Client: The target is Activator of Hsp90 ATPase homologue 1/2-like C-terminal domain-containing protein.

Target sequence: MSTATTDVVVTPVSDREIHMERDFDAPVAKVWDAFSRIEKLSRWWGRGHTLDVERWEFRKGGHWRFVERVGDEAWGFEGRFAEITPEKRIVQTFEYDGAPGHVSVDTTTFVDLGDGRTRVLTDTSFHTPEDCKAMVDAGMATGLSEGYRVLDGILAEKN

Starting nanobody, numbered sequentially: DVQLVESGGGLVQPGGSLRLSCVASGFSFLFFLMGWVRQAPGKGLEWVSDIMGGGKSYYADSVKGRFAISRDNAKNTLYLQMNRLKPEDTAVYYCARHSIFTGGTGLGPNFIAGQGTQVTVSS

Predicted structure:
């Protein structure tokens, strides 16, 4: 039986910038582990679907590339890491195969709330207002929320 | 503000062909997975075909080899070429805009379909 979880809170910051946040009932180190270790990240990033990891070079300047399989369809995503600060922040580019050349920058921030809880912030900067609107309309927040629900299960596992 | 307008349906004999069109407006057409779903009389929605902005396409088994999906991103237009039509292809065909990030749920909160165009395959 799943416990009640908070949904992703979405705040437009400008016509090109979206802030999203979600709280987790796990300490920062455990949440960081689930974002930084591919063995865990690959279990939740695909929102319960098969995720083929084609590249995972988790360092400044490294490439990442995932292919999510949904039925017969394959959805490719990729980017580069601009900053990795353990247990604090990841900055990376994001590009979807279906819309080549439309690149955004995601900043993921890990905030210790105390009492074994963590807030994860995602700040996305899009190149144009049109890209921002398209990504919101395509279900960016819903997709993140679906992935985070799977992540709750991973964070509840005993190590 | 988002509109999907289908056309090209009609009455055709078994073995015949039709080409459906869908003109899209009100959103960044290139960004979205576009597709066709259909509803036969008294049945639920059935997925037919999808195509990504870059042209990669997918088909339900029931139409593979007979139907060809395509898109003209400059004209914001989606097409479905239907060949070797069978009576079981009779349905209202809907142009659909799918969500990118809600995998496996073609009817999620960002799913949008047009008014549909009737295809009838009958001798």
């Amino acid at each position: 039986m799943s416990t009640a979880t908070t949904d992703v809170v979405v705040t437009p910051v400008s016509d090109r910038e979206i802030h999203m946040e979600r709280d987790f009932d796990a300490p920062v180190a455990k949440v960081w582990d689930a974002f930084s270790r591919i063995e865990k990240l690959s279990r939740w990033w695909g929102r319960g679907h098969t995720l083929d990891v084609e590249r995972w070079e988790f360092r400044k300047g490294g490439h990442w590339r995932f292919v999510e399989r949904v039925g017969d369809e394959a959805w490719g995503f990729e980017g580069r890491f601009a900053e990795i600060t353990p247990e604090k922040r990841i900055v990376q580019t994001f590009e979807y195969d279906g819309a080549p050349g439309h690149v955004s920058v995601d900043t993921t921030t890990f905030v210790d709330l105390g009492d074994g809880r963590t807030r994860v912030l995602t700040d996305t900067s899009f190149h144009t207002p049109e890209d921002c609107k398209a990504m919101v309309d395509a279900g960016m927040a819903t997709g993140l929320s679906e992935g985070y629900r799977v992540l709750d299960g991973i964070l509840a596992e005993k190590n | 503000d988002v509109q999907l307008v289908e056309s090209g349906g009609g009455l055709v004999q078994p073995g015949g062909s039709l080409r459906l069109s869908c003109v899209a407006s009100g959103f960044s057409f290139l960004f979205f997975l576009m597709g066709w779903v259909r509803q036969a009389p008294g049945k639920g929605l059935e997925w037919v075909s999808d195509i990504m902005g870059g042209g990669k396409s997918y088909y339900a088994d029931s139409v593979k080899g007979r139907f060809a999906i395509s898109r003209d991103n400059a004209k914001n237009t989606l097409y479905l070429q239907m060949n070797r039509l069978k009576p079981e292809d009779t349905a209202v065909y809907y142009c659909a805009r799918h969500s990118i990030f809600t995998g496996g749920t073609g009817l999620g909160p960002n799913f949008i379909a047009g008014q549909g165009t009737q295809v009838t395959v009958s001798s």

Consultant: Every structure and outcome here is a computed prediction, not a measurement.

Client: The binder's Gly53 only grazes target Gly98. I'm curious whether tyrosine in place of Gly53 leaves the target bound more firmly.

Consultant: Yes, more firmly by prediction, so this mutant becomes the running best. Tyr53 forms a backbone-to-backbone hydrogen bond with Gly98, and binder Leu30 gains target Ala99, Asp131 and Ala134. Replacing a flexible glycine may steady the loop.

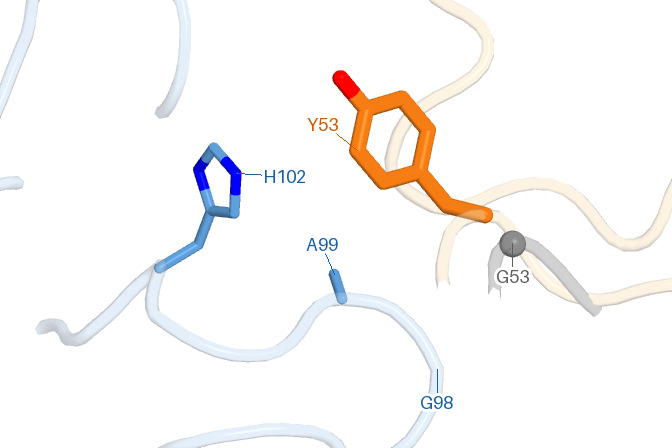
Tyrosine (orange) in place of Gly53 (gray), with target Gly98, Ala99 and His102 (blue). These views use one predicted model apiece and draw its polar contacts as dashes; only those that persist from model to model count as bonds in the text.

Client: Binder Ser28 just brushes target Ala134. Tell me what threonine in place of Ser28 does to affinity.

Consultant: It leaves predicted affinity about unchanged, so serine stays. Thr28 rests against Ala134 and binder Phe32 reaches target Asp137, but these contacts seem to add little.

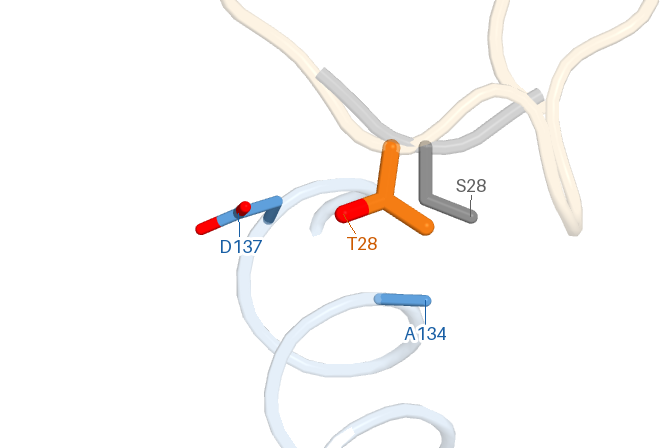
Threonine in place of Ser28, with target Ala134 and Asp137.

Client: Binder Phe32 lies against target Ala138. Real talk, is leucine in place of Phe32 bad news for binding?

Consultant: No, the prediction is roughly neutral, and phenylalanine stays. Leucine also meets Ala138, suggesting that this contact needs no aromatic ring.

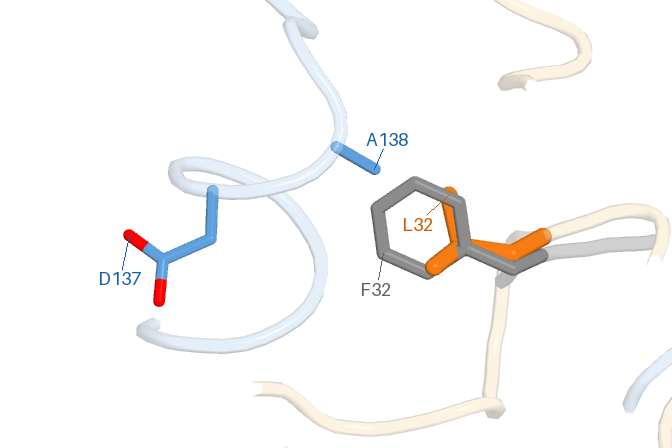
Leucine in place of Phe32, with target Asp137 and Ala138.

Client: Binder Phe31 contacts target Ala99, Ala134 and Met135, while binder Gly104 skims target Val70 and Trp75. Would a mutant with histidine in place of Phe31 and arginine in place of Gly104 beat the running best?

Consultant: Probably not; it is predicted to fall far short and is dropped. No reliable binding arrangement emerges. Histidine may be too polar for that patch, or arginine too bulky, but their effects can't be separated.

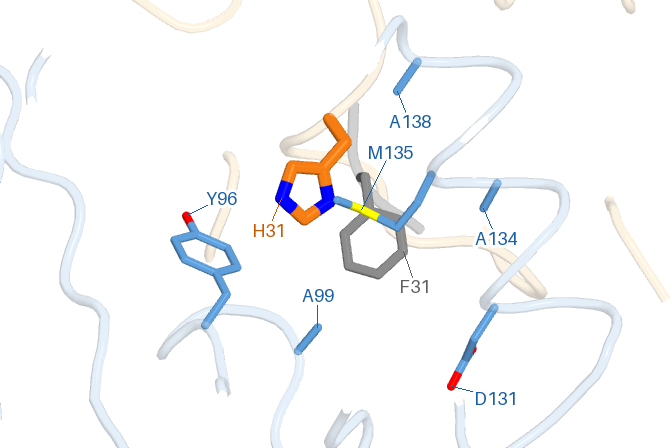
Histidine in place of Phe31, with target Ala99, Ala134 and Met135.

Client: Binder Met52 touches target Trp75, Tyr96 and Gly98, and binder Gly54 shares a backbone hydrogen bond with Gly98. I'd appreciate your insight: do alanine in place of Met52 and serine in place of Gly54 hold the target more firmly?

Consultant: Yes, modelled binding is firmer, and both join Tyr53 in the running best. Ala52 makes scant contact, while Ser54 keeps the hydrogen bond and nestles against target Gly98 and Pro100. Binder Trp47 gains target Asp72 and Glu73, though binder Leu30 and Ile100 lose some contact. The loop may seat better, but neither substitution can take sole credit.

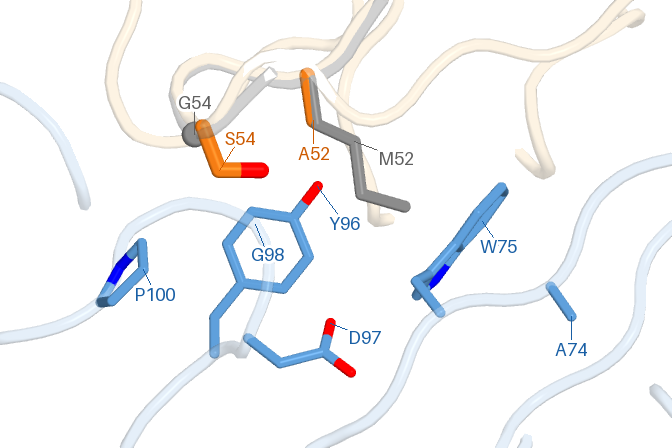
Alanine in place of Met52 and serine in place of Gly54, with target Trp75, Tyr96, Gly98 and Pro100.

Client: Binder Ser54 has those contacts, and binder Ser99 touches target Ala138 and hydrogen-bonds to its backbone. Tell me what histidine in place of Ser54 and valine in place of Ser99 do to affinity.

Consultant: They lower predicted affinity sharply, so both serines stay. The binder can't be placed with confidence. Histidine may crowd the target's loop, and valine has no hydroxyl for hydrogen bonding; either could be responsible.

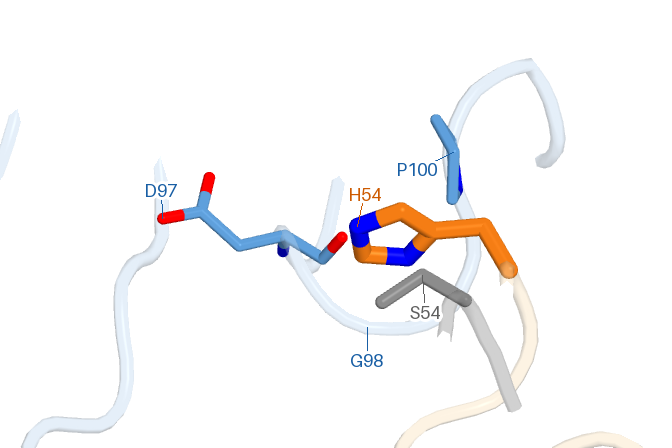
Histidine in place of Ser54, with target Asp97, Gly98 and Pro100.

Client: Binder Tyr58 leans on target Glu73 and hydrogen-bonds to the backbone of target Ala74. Is phenylalanine in place of Tyr58 bad news?

Consultant: No, computed binding is about level, and tyrosine stays. Phe58 loses the hydrogen bond but lies along target Glu73, Ala74 and Trp75. Binder Lys56 now bonds to Ala74's backbone, which may compensate.

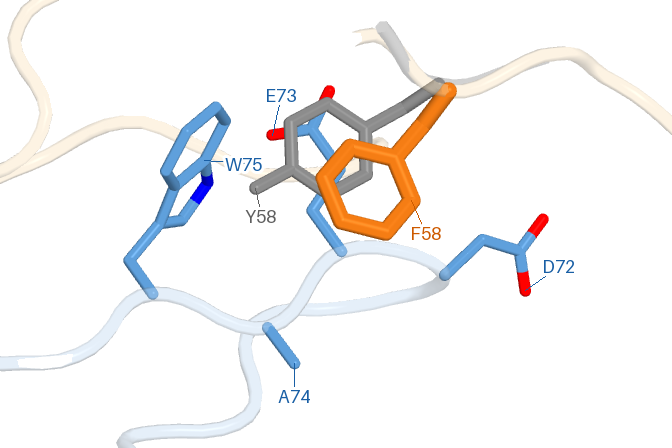
Phenylalanine in place of Tyr58, with target Glu73, Ala74 and Trp75.

Client: Binder Ala52 grazes target Tyr96 and Gly98, and binder Tyr53 now only brushes Gly98. If built, would a mutant with methionine in place of Ala52 and glycine in place of Tyr53 beat the running best?

Consultant: Probably not; it is expected to fall short and is set aside. Met52 meets target Trp75 and Gly98, and Gly53 bonds to Gly98's backbone. However, binder Leu30, Phe31 and Trp47 lose target Ala134, Tyr96 and Asp72, respectively. Ser54 alone apparently can't sustain the earlier gains.

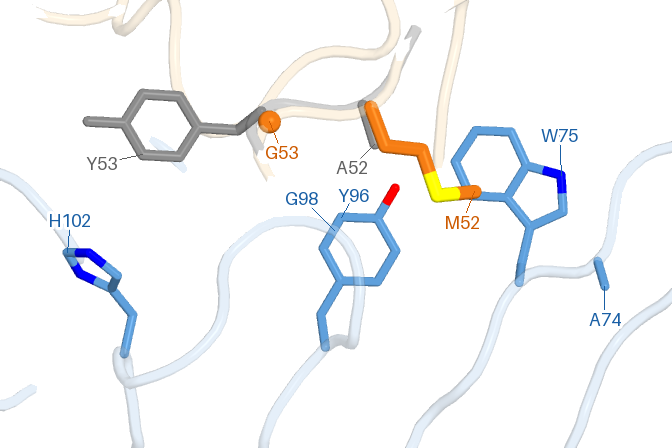
Methionine in place of Ala52 and glycine in place of Tyr53, with target Trp75, Tyr96 and Gly98.

Client: Back to binder Ser99 and its hydrogen bond to target Ala138. I'm curious whether leucine in place of Ser99 leaves the target bound more firmly.

Consultant: No, less firmly by prediction, so serine remains. Leucine still touches Ala138, but the hydrogen bond goes and binder Ile100 loses target Phe77. A small hydroxyl side chain probably suits this stretch of target backbone better than a hydrocarbon.

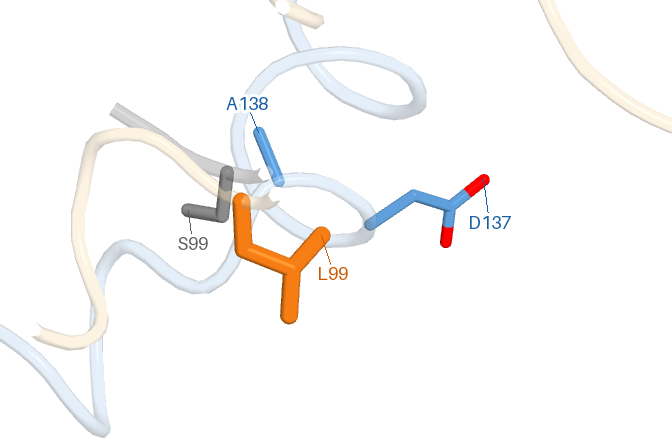
Leucine in place of Ser99, with target Asp137 and Ala138.

Client: Binder Ala52 hardly reaches target Tyr96 and Gly98. Tell me what threonine in place of Ala52 does to affinity.

Consultant: It lowers predicted affinity greatly, and alanine stays. There is no trustworthy modelled complex to explain why. Since the larger methionine can fit here, threonine's branching near the backbone or its polarity is a likelier cause than size.

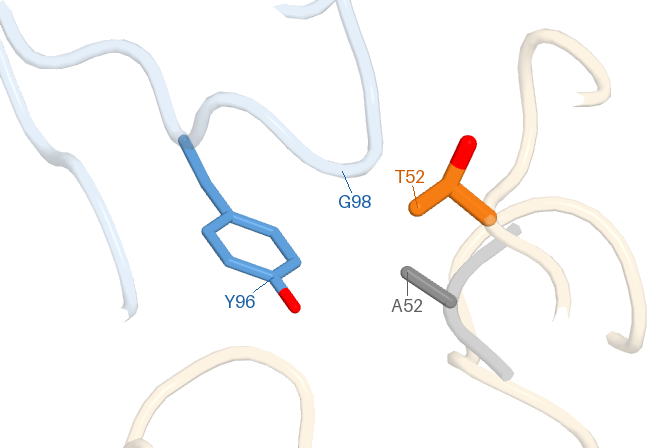
Threonine in place of Ala52, with target Tyr96 and Gly98.

Client: Binder Phe101 sits among target Met135, Ala138, Gly139, Met140 and Gly143, and its backbone hydrogen-bonds to target Arg47. Real talk, is glutamate in place of Phe101 bad news?

Consultant: Yes, predicted binding suffers, so phenylalanine stays. Glutamate retains all those contacts except Gly143, so the cost probably comes from putting a charge in a largely nonpolar site.

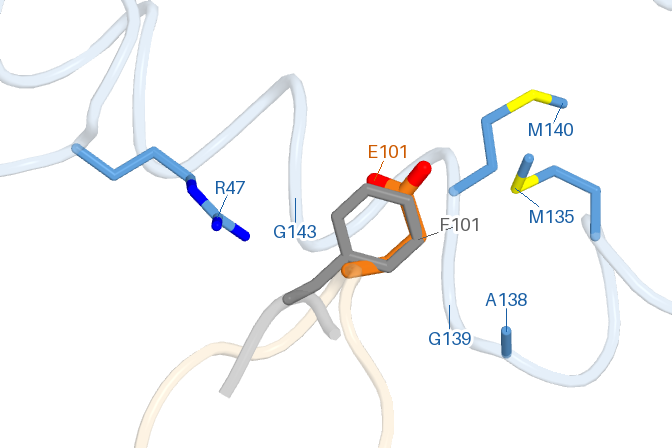
Glutamate in place of Phe101, with target Arg47, Met135, Met140 and Gly143.

Client: Binder Phe31 now touches target Tyr96, Ala99, Ala134 and Met135. Would tyrosine in place of Phe31 beat the running best?

Consultant: Most likely, yes; it binds better in the prediction and is carried forward. Tyr31 keeps those partners except Ala99. Binder Ser28, Ile100 and Thr102 gain target Ala134, Trp75 and Thr142, respectively, while binder Trp47 and Phe101 lose some contact. The ring seems to preserve the packing, but no new hydrogen bond explains the hydroxyl's benefit.

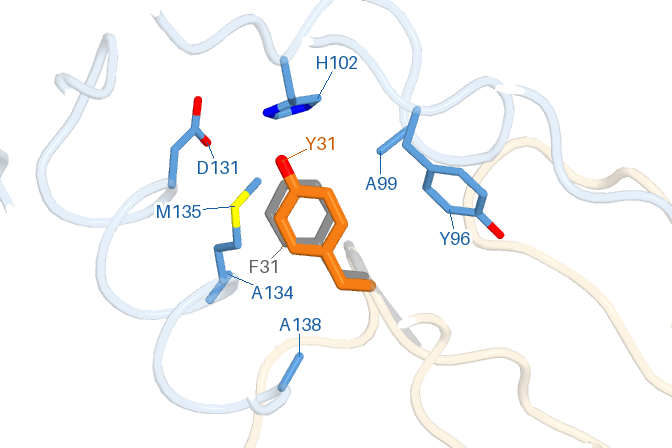
Tyrosine in place of Phe31, with target Tyr96, Ala134 and Met135.

Client: Binder Phe101 still lies against target Met135, Ala138, Gly139 and Met140. I'm curious whether lysine in place of Phe101 holds the target more firmly.

Consultant: No, far less firmly as modelled, and it is discarded. Lys101 keeps the backbone bond to target Arg47 and rests against that residue, leaving the nonpolar site. Neither charge seems welcome, and a positive one beside arginine may be especially costly.

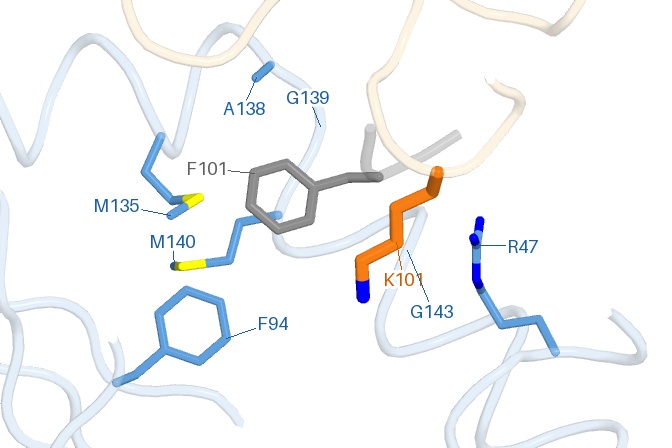
Lysine in place of Phe101, with target Arg47, Met135 and Met140.

Client: Binder Ser28 now rests on target Ala134. Tell me what isoleucine in place of Ser28 does to affinity.

Consultant: Predicted affinity drops steeply, so serine stays. The binder's placement is too uncertain to read contacts from. Threonine is tolerated in an earlier design, so this position may need something small and polar.

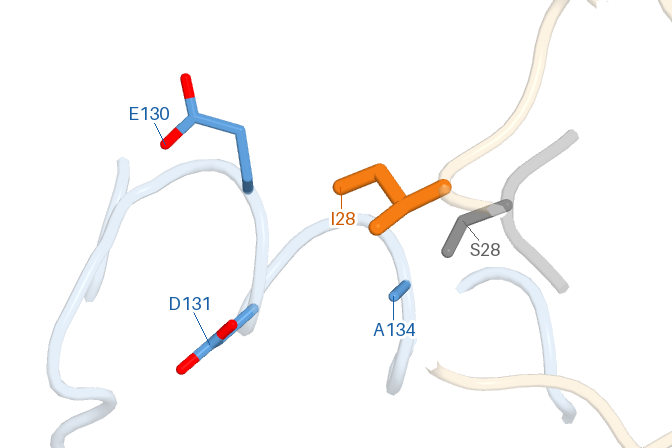
Isoleucine in place of Ser28, with target Glu130, Asp131 and Ala134.

Client: Binder Thr102 contacts target Gly139 and Thr142. Frankly, is tyrosine in place of Thr102 bad news?

Consultant: Yes, computed binding weakens, and threonine stays. Tyr102 gives up those contacts and merely skims target Arg47 and Glu146. The ring is probably too large for threonine's spot.

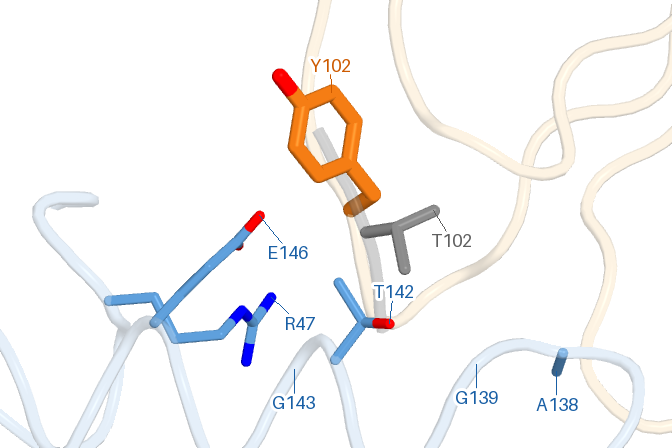
Tyrosine in place of Thr102, with target Arg47, Gly139, Thr142 and Glu146.

Client: Binder Tyr31 touches target Tyr96, Ala134 and Met135, while binder Gly103 brushes target Arg47, His49 and Glu146. Would isoleucine in place of Tyr31 with aspartate in place of Gly103 beat the running best?

Consultant: Probably not; it is predicted to fall far short, and neither is kept. Ile31 trades Tyr96 for target Ala138, Asp103 makes a backbone hydrogen bond to His49, and binder Thr102 loses target Thr142. Losing the ring or placing an acid near Glu146 could each be to blame.

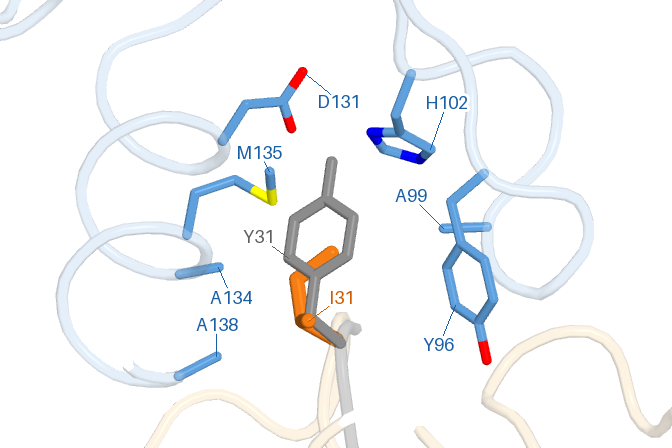
Isoleucine in place of Tyr31, with target Tyr96, Ala134, Met135 and Ala138.

Client: Which design is best overall?

Consultant: The one with Tyr31, Ala52, Tyr53 and Ser54. It is predicted to bind far better than the starting nanobody, with a confidently modelled interface.

Its sequence: DVQLVESGGGLVQPGGSLRLSCVASGFSFLYFLMGWVRQAPGKGLEWVSDIAYSGKSYYADSVKGRFAISRDNAKNTLYLQMNRLKPEDTAVYYCARHSIFTGGTGLGPNFIAGQGTQVTVSS

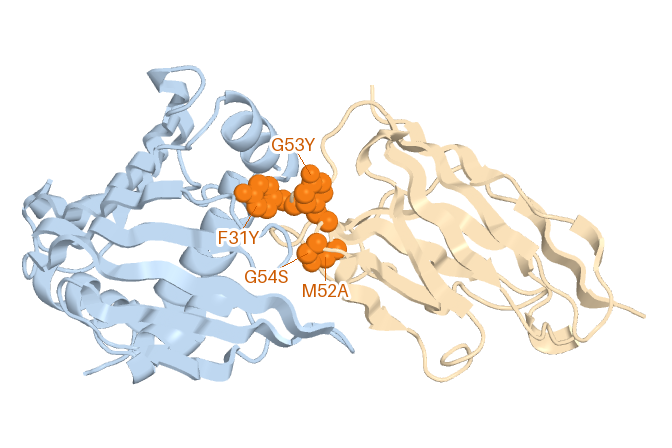
The whole final complex, with the target pale blue, the binder pale orange and the side chains that differ from the start as orange spheres.

Client: What does this target want from a binder?

Consultant: The predictions favor aromatic rings at binder positions 31 and 101: tyrosine against target Tyr96, Ala134 and Met135, and phenylalanine against target Met135 and Met140. Binder Ile100, never varied, covers target Trp75, Phe77 and Tyr96. They also favor small hydroxyl side chains, with binder Ser99 bonding to target Ala138, binder Thr102 beside target Thr142, and serine or threonine at 28. Near target Gly98, the preferred binder combination is Ala52, Tyr53 and Ser54. Binder position 32 tolerates leucine, and 58 tolerates phenylalanine.

In the binder, the predictions argue against a charge at 101, threonine at 52, isoleucine at 28, a hydrocarbon side chain like leucine at 99 and a large ring at 102.